The target is a flavodoxin-like domain-containing protein from Bacillota: MNNENQSAIVFFSKDGNTKIGAKRLNERLNGKIIELTEARKGNVLQAFLKMGSKLQGSPWDGIKDATDIYLMQPIWASNAVPAMNAFLKKANFQGKTVTIITFQVSPDLNGSDKVHQAIGERVKNKQGIVKATYALIGGGIGECAGEEKINPQIDGIVI

The starting design is a minibinder of 74 residues: MIYDFDVSEDLTDEEKQAYAQRIDEAYDADPDGKYEESIAALNRRLMEILAKKLGLPVEAVEESMAYKAMQYEN

Folding the sequences together gives this model.
């Protein structure tokens, strides 16, 4: 009996870096792309507090049939962004593998390992299996690095 | 001067929840974002609470948090 896997990307993007990455990755996955949109704009203070922002719609429904999940977001203040915190709080990853992908302004910044570990623990607490983590480099603050810089990094992700 | 502190550890759960509720209330009152001053005031109030706990001027807390945000935000 053949099993069919379905991939889904759940992402938040502020300045376009993560959105470019998500689109490029999905060219290889041919899955669903779910953008987290906020009913009200989250802020970096909420990230410092490890709080969730208020999401629009029901993005959790978008992963119901997916077995291979890719969580993509920038790192804010050494933490996950508020939109992703809100998603993770209500997510159910039972029967799913999860790859964690983050964007940061510089390879010299510490903290990506701690962020990946923290997100990974939340995934595990929601019955998921963490498959891999990746720290990618986007643009500077408020800037988008563009496809030329982002796509080669996405192409290095093992799907 | 840049100070190293952990906002999540230095505020109580009650203080964090009150902030979260007030942010929700401010946005519900101004869904178009015209009341940006209300959000800024709430953020400043939270920083004043943190500054009092740390024994620092609120400006130093604000500067330190902005510096930390610049290291990773993208």
């Amino acid at each position: 009996m053949n099993n069919e896997n379905q991939s889904a990307i759940v992402f938040f993007s502020k300045d376009g870096n993560t959105k470019i990455g998500a689109k490029r990755l999905n060219e290889r996955l041919n899955g669903k792309i779910i953008e987290l949109t906020e009913a009200r704009k989250g802020n970096v203070l909420q990230a410092f507090l490890k709080m969730g922002s208020k999401l629009q719609g029901s993005p959790w429904d978008g992963i119901k049939d997916a077995t291979d999940i890719y969580l993509m977001q920038p790192i804010w203040a050494s933490n996950a962004v508020p939109a992703m915190n809100a998603f993770l709080k209500k997510a159910n990853f039972q029967g799913k593998t999860v790859t964690i992908i983050t964007f940061q302004v510089s390879p010299d910044l510490n903290g990506s390992d701690k962020v990946h570990q923290a997100i990974g623990e939340r995934v595990k607490n929601k019955q998921g299996i963490v498959k891999a983590t990746y720290a990618l480099i986007g643009g500077g603050i408020g800037e988008c690095a563009g496809e030329e810089k982002i796509n080669p990094q996405i192409d290095g992700i093992v799907i | 001067m840049i100070y190293d502190f952990d906002v999540s550890e230095d505020l109580t759960d009650e203080e964090k929840q009150a902030y979260a509720q007030r942010i929700d209330e401010a946005y519900d009152a101004d869904p178009d974002g015209k009341y940006e001053e209300s959000i800024a005031a709430l953020n400043r109030r939270l920083m004043e609470i943190l500054a009092k706990k740390l024994g620092l001027p609120v400006e130093a807390v604000e500067e330190s948090m902005a510096y930390k945000a610049m290291q990773y935000e993208n």

On the target, the site includes a helix bearing the nonpolar Val44, Leu45, Phe48 and Leu49, flanked by loops with Arg40, Lys50 and Met51. Further target loops contribute Ile75 to Ser78, Val105, and Gly138 to Ile141. All structures and outcomes here are computed predictions, with none measured in a laboratory. Each step mutates the template, the best design so far.

Step 1 mutates binder Tyr72 to Val in helix 3. The variant's predicted affinity is about the same as the template's. Neither design can be placed reliably on the target, so there are no contacts by which to compare the aromatic ring with the small branched side chain. Tyr72 stays.

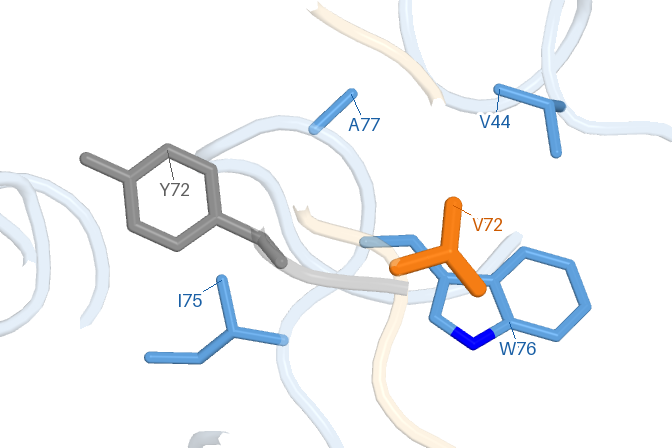
Binder Tyr72 (gray, overlaid on the new pose) to Val (orange), with target Val44, Ile75, Trp76 and Ala77 (blue). Here and below, any dashes link polar atoms that lie close in one sampled model; some don't hold up in repeat predictions, and the text doesn't count them.

Step 2 mutates Tyr27 to Leu in helix 1. The variant is predicted to engage the target more strongly than the template does. A defined binding mode emerges, with Leu27 lying against target Arg40 and Gln46. Both have methylene groups beneath their polar ends, and leucine may fit that surface better than a bulky phenol ring. Leu27 enters the template.

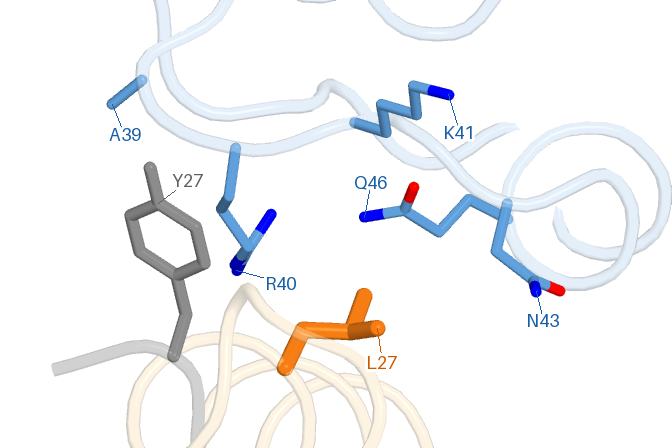
Binder Tyr27 to Leu, with target Arg40, Lys41, Asn43 and Gln46.

In step 3 the binder is altered by Lys34 to Glu, in a loop. Its modelled grip loosens. Lys34 has no consistent partner on the target, yet reversing its charge leaves the binder without a reliable placement. Direct contacts do not explain the loss, and Lys34 is retained.

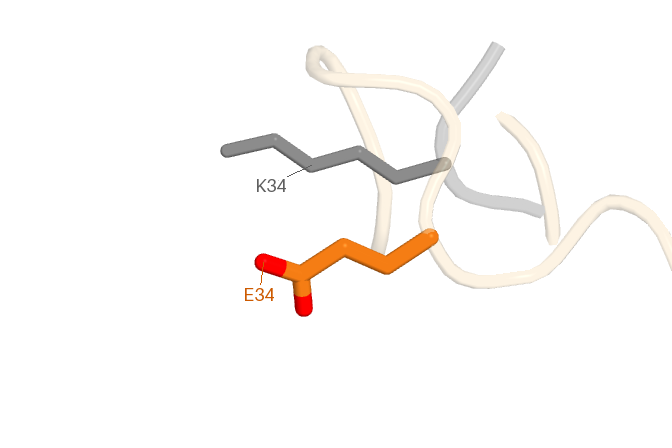
Binder Lys34 to Glu, with no target residue near enough to show.

Step 4, Tyr19 to Phe in helix 1, strengthens the predicted association relative to the template. Tyrosine only grazes target Leu49, whereas phenylalanine packs against it, and binder Ile23 gains contact with target Gln46. Removing the hydroxyl plausibly makes the ring a better neighbour for a nonpolar side chain. Phe19 is carried forward.

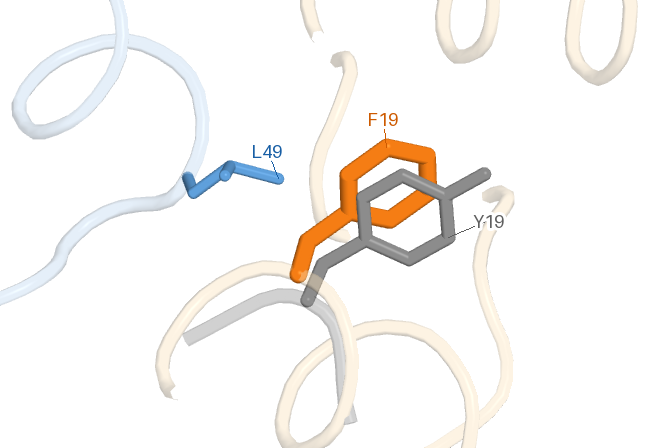
Binder Tyr19 to Phe, with target Leu49.

Step 5 mutates Asp10 to Ser in a loop. Computed affinity is higher than the template's. Neither residue holds a contact with the target, but nearby binder Ser8 exchanges a hydrogen bond to target Lys50 for one joining its backbone to that of target Phe48. The benefit may therefore be indirect, arising from how the loop settles. Ser10 is adopted.

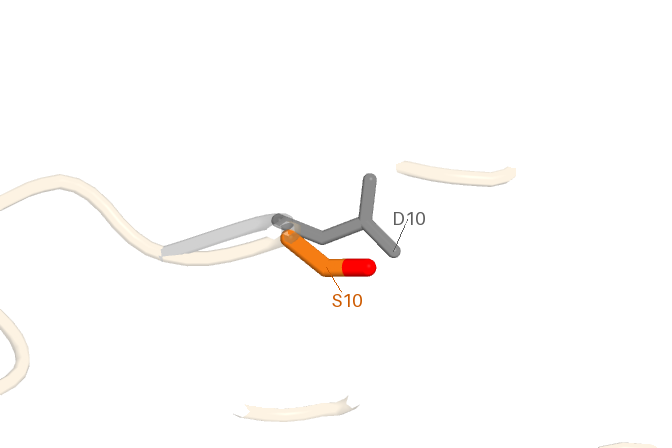
Binder Asp10 to Ser, with no target residue close enough to draw.

Step 6 mutates Val7 to Ile in the same loop. This variant is expected to engage the target far less strongly than the template. Both side chains rest on target Phe48, but binder Ser8 loses its backbone bond to that residue and its packing against target Leu49. A new hydrogen bond from binder Tyr35 to the backbone of target Lys41 does not compensate. One extra carbon seems enough to displace the loop, and Val7 stays.

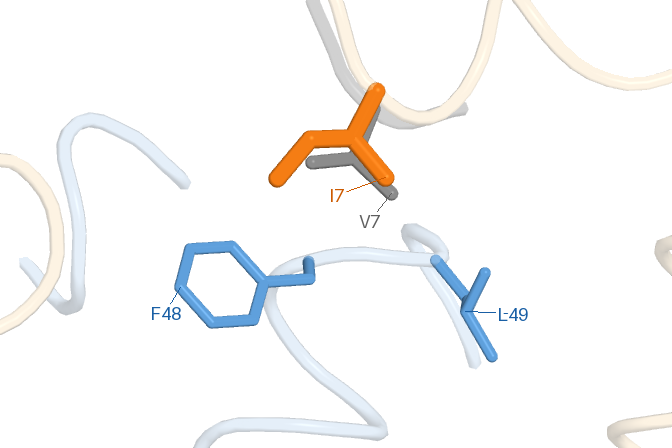
Binder Val7 to Ile, with target Phe48 and Leu49.

Step 7 alters the binder by Ser8 to Gln. Its predicted grip loosens greatly. Serine lies against target Leu49 and Lys50 while making the backbone bond to target Phe48. Glutamine packs against Lys50 and hydrogen-bonds to it, but gives up the other partners. A small side chain probably lets the two backbones approach, and the template keeps Ser8.

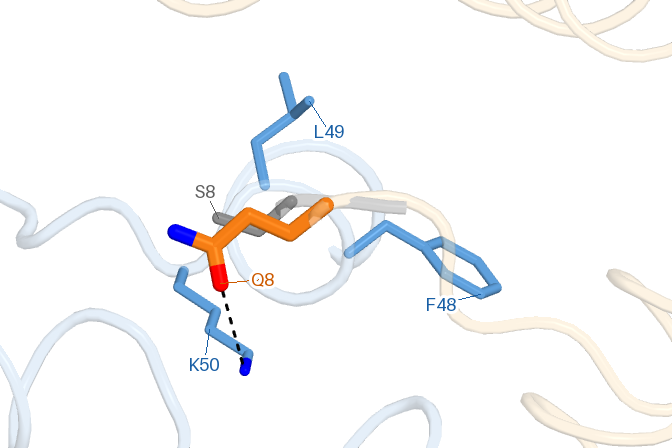
Binder Ser8 to Gln, with target Phe48, Leu49 and Lys50.

Step 8 combines Tyr35 to Ile in helix 2 with Ala69 to Tyr in helix 3. Relative to the template, the pair weakens the modelled association. Position 35 loses a faint contact with target Lys41. Ala69 brushes target Val44, Phe48, Ala77 and Ile141, whereas tyrosine packs more firmly, but only on Val44 and Ile141. Binder Asp24 also gains a salt bridge and a hydrogen bond to target Arg40. Added contacts thus need not improve a design. The loss cannot be assigned to either mutation, and both are dropped.

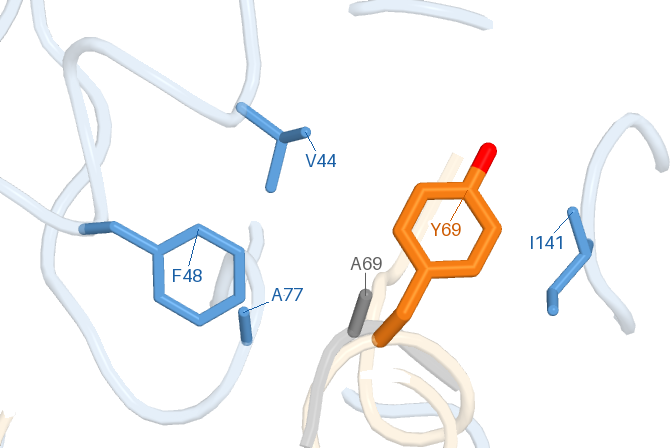
Binder Ala69 to Tyr, with target Val44, Phe48, Ala77 and Ile141.

Step 9 mutates Leu27 to Asn. Predicted affinity falls far below the template's. Leucine's packing against target Arg40 gives way to glancing contacts with target Arg40, Asn43 and Gln46. Binder Ser8 loses its backbone bond to target Phe48, although binder Gln71 gains a hydrogen bond to target Ser78. Together with step 2, this suggests that a medium aliphatic side chain suits the position better than an amide or a large ring. Leu27 remains.

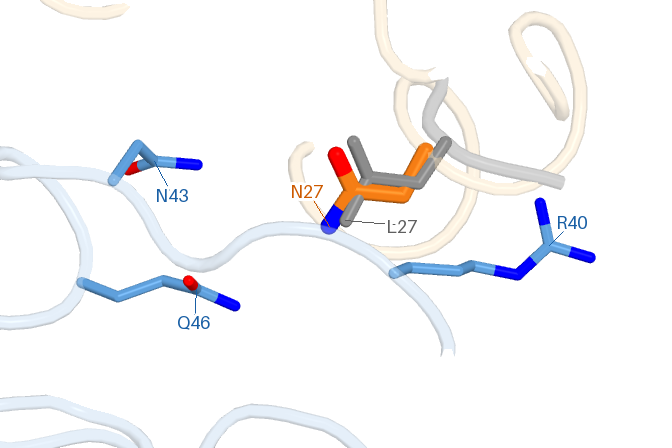
Binder Leu27 to Asn, with target Arg40, Asn43 and Gln46.

Step 10 pairs Asn43 to Lys with Met47 to Gln, both in binder helix 2. The variant is predicted to engage the target more strongly than the template. Lys43 packs against target Leu45, which asparagine scarcely reaches, and binder Asn74 gains a hydrogen bond to the backbone of target Gln104. Position 47 has no regular target contact before or after. Lysine's long hydrocarbon stem may help cover Leu45, though neither mutation is tested alone. Both join the template.

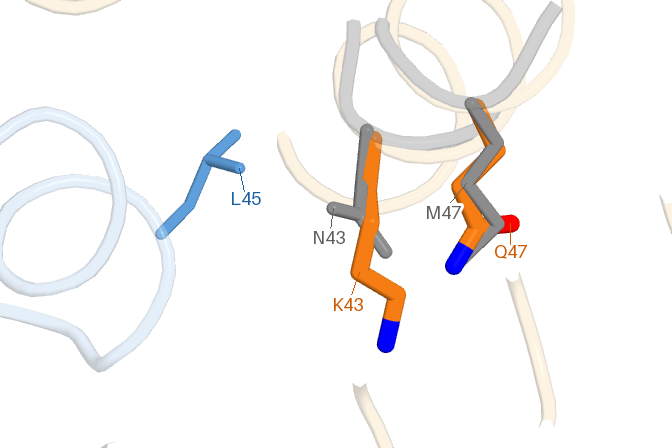
Binder Asn43 to Lys and Met47 to Gln, with target Leu45.

In step 11 the binder is altered by Gln71 to Arg and Tyr72 to Phe. Its computed grip stays about as it was. Position 71 remains peripheral, its light contacts shifting from target Val105 and Ser106 to Val105 and Asn110. Tyr72 packs against target Ile75 and Ser78, while phenylalanine only skims Ile75, Trp76 and Val105. Binder Ala69 loses its packing on target Phe48, and binder Asn74 its bond to target Gln104. The contacts do not explain why these losses cost so little. The template is unchanged.

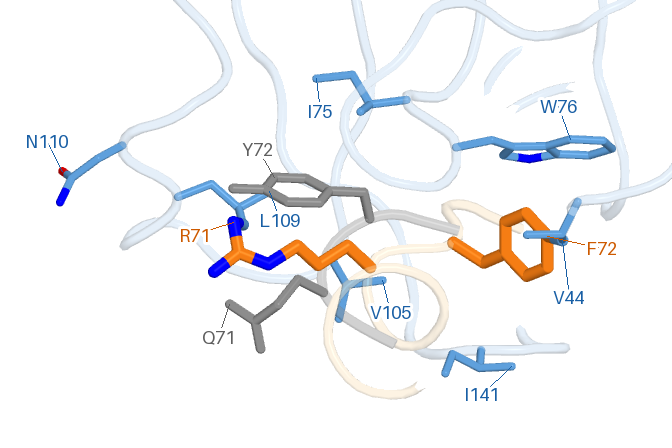
Binder Gln71 to Arg and Tyr72 to Phe, with target Ile75, Trp76, Val105 and Asn110.

Step 12 combines Ala20 to Leu in helix 1 with Tyr72 to Phe. The pair weakens the predicted association. Either residue at position 20 rests against target Met51. Phe72 again keeps little of tyrosine's packing, and binder Asn74 again loses its bond to target Gln104. The hydroxyl may help seat the binder's tail, but Phe72 is tolerated alongside Arg71, so the larger Leu20 could also be responsible. Neither mutation is kept.

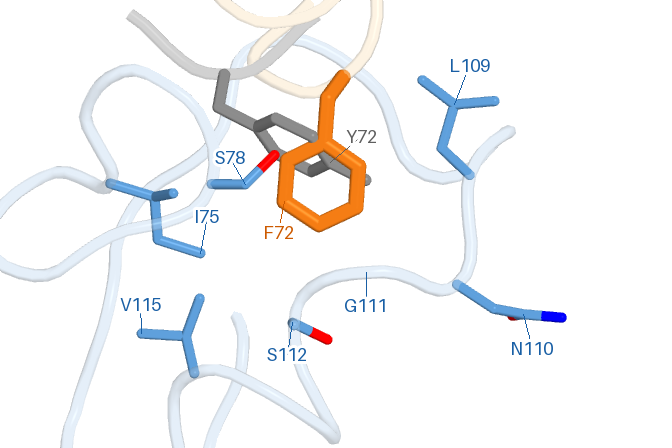
Binder Tyr72 to Phe in overlay, with target Ile75, Ser78, Asn110 and Gly111.

Step 13 mutates Met65 to Asn in helix 3. Expected affinity is far lower than the template's. Methionine lies against target Phe48, and with asparagine the whole binder lacks a dependable placement. A flexible thioether can mould itself to an aromatic ring, a role that a short polar amide probably cannot fill. Met65 stays.

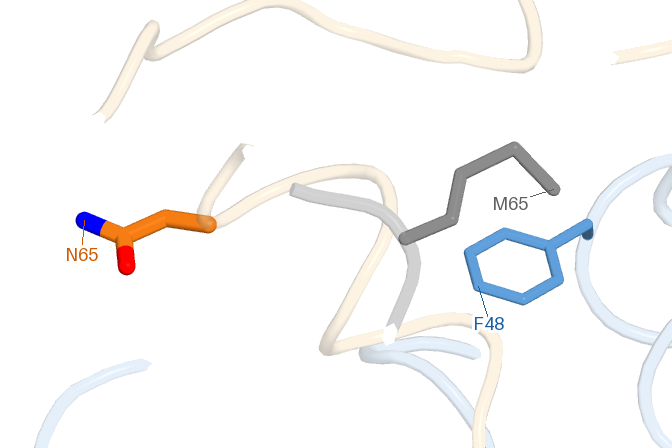
Binder Met65 to Asn in overlay, with target Phe48.

Step 14 mutates the binder's C-terminal Asn74 to Asp. The variant is predicted to engage the target about as strongly as the template. Asparagine bonds to the backbone of target Gln104 and Gly139 and lies against Val105 and Gly138. Aspartate moves to target Ser13 through Asn17, where a run of backbone hydrogen bonds plausibly suits its negative charge. Binder Tyr72 trades target Ile75 for Lys14, and binder Glu73 meets target Phe103. The two arrangements appear comparable, and Asn74 remains.

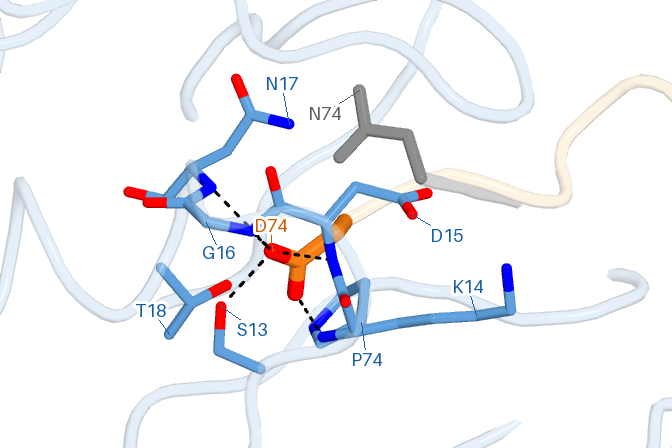
Binder Asn74 to Asp, with target Ser13, Lys14, Asp15, Gly16 and Asn17.

Step 15 alters the binder by Leu46 to Lys in helix 2 and Met65 to Gln. Its modelled grip loosens sharply. In the template, Leu46 lightly touches target Leu45 and Leu49 while Met65 covers target Phe48. The variant has no trustworthy placement. Polar groups probably suit this nonpolar patch poorly, as step 13 suggests, but the two effects cannot be separated. Both mutations are discarded.

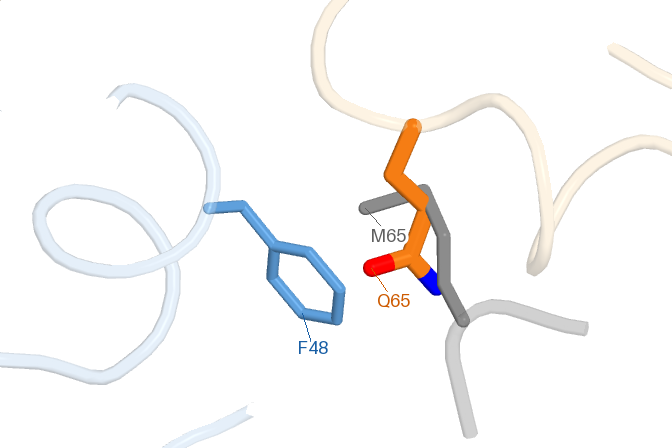
Binder Met65 to Gln in overlay, with target Phe48.

Step 16 combines Phe19 to Tyr with Ile39 to Pro in helix 2. Relative to the template, the predicted association is much weaker. Here either ring at position 19 only grazes target Leu49. Ile39 packs against target Leu45, whereas proline merely brushes target Asn43 and Leu45, and binder Ile23 loses its packing on target Gln46. Proline may distort the helix, but the pair also reverses step 4, so both could contribute. Neither is adopted.

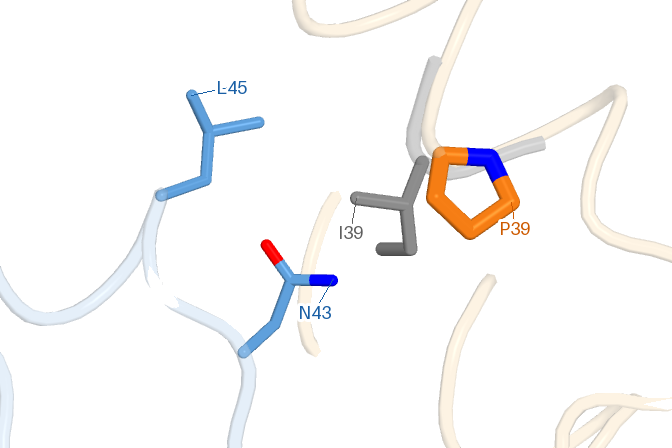
Binder Ile39 to Pro, with target Asn43 and Leu45.

The best design overall is the template from step 10, predicted to bind far better than the start and with a confidently modelled interface. It carries Asp10 to Ser, Tyr19 to Phe, Tyr27 to Leu, Asn43 to Lys and Met47 to Gln.

Its sequence is: MIYDFDVSESLTDEEKQAFAQRIDEALDADPDGKYEESIAALKRRLQEILAKKLGLPVEAVEESMAYKAMQYEN

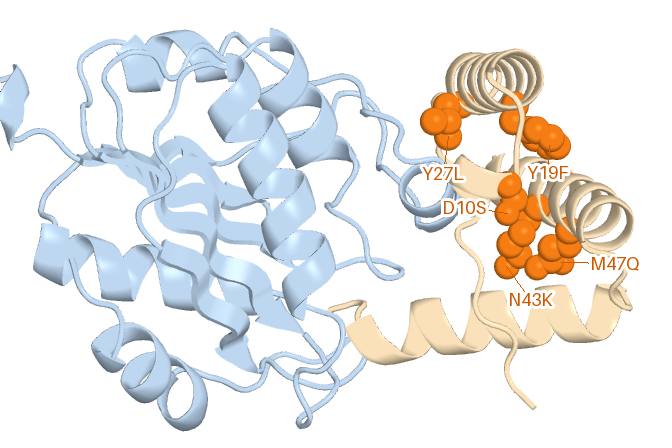
The final complex, with the target pale blue, the binder pale orange and side chains that differ from the start as orange spheres.

The predictions favor a binder that surrounds the target's nonpolar helix with hydrocarbon. Binder Val7, Met65, Lys68 and Ala69 enclose target Phe48, while binder Ile23, Ile39 and Lys43 cover target Leu45. They also favor a medium aliphatic residue at binder position 27, phenylalanine over tyrosine at 19, and a compact loop with Val7, Ser8 and Ser10. At the rim, binder Asp6 and Glu9 form salt bridges with target Lys50, as binder Asp28 does with target Arg40, though none is tested by mutation. Binder positions 72 to 74 reach the loops around target Ile75, Val105 and Gly139, and either asparagine or aspartate serves at 74, with different partners.

The predictions disfavor added bulk at binder positions 7 and 8, a short polar side chain at 27 or 65, and charge reversal at 34. Proline at 39, lysine at 46 and larger residues at 20 or 69 also warrant caution, although that evidence comes only from paired mutations.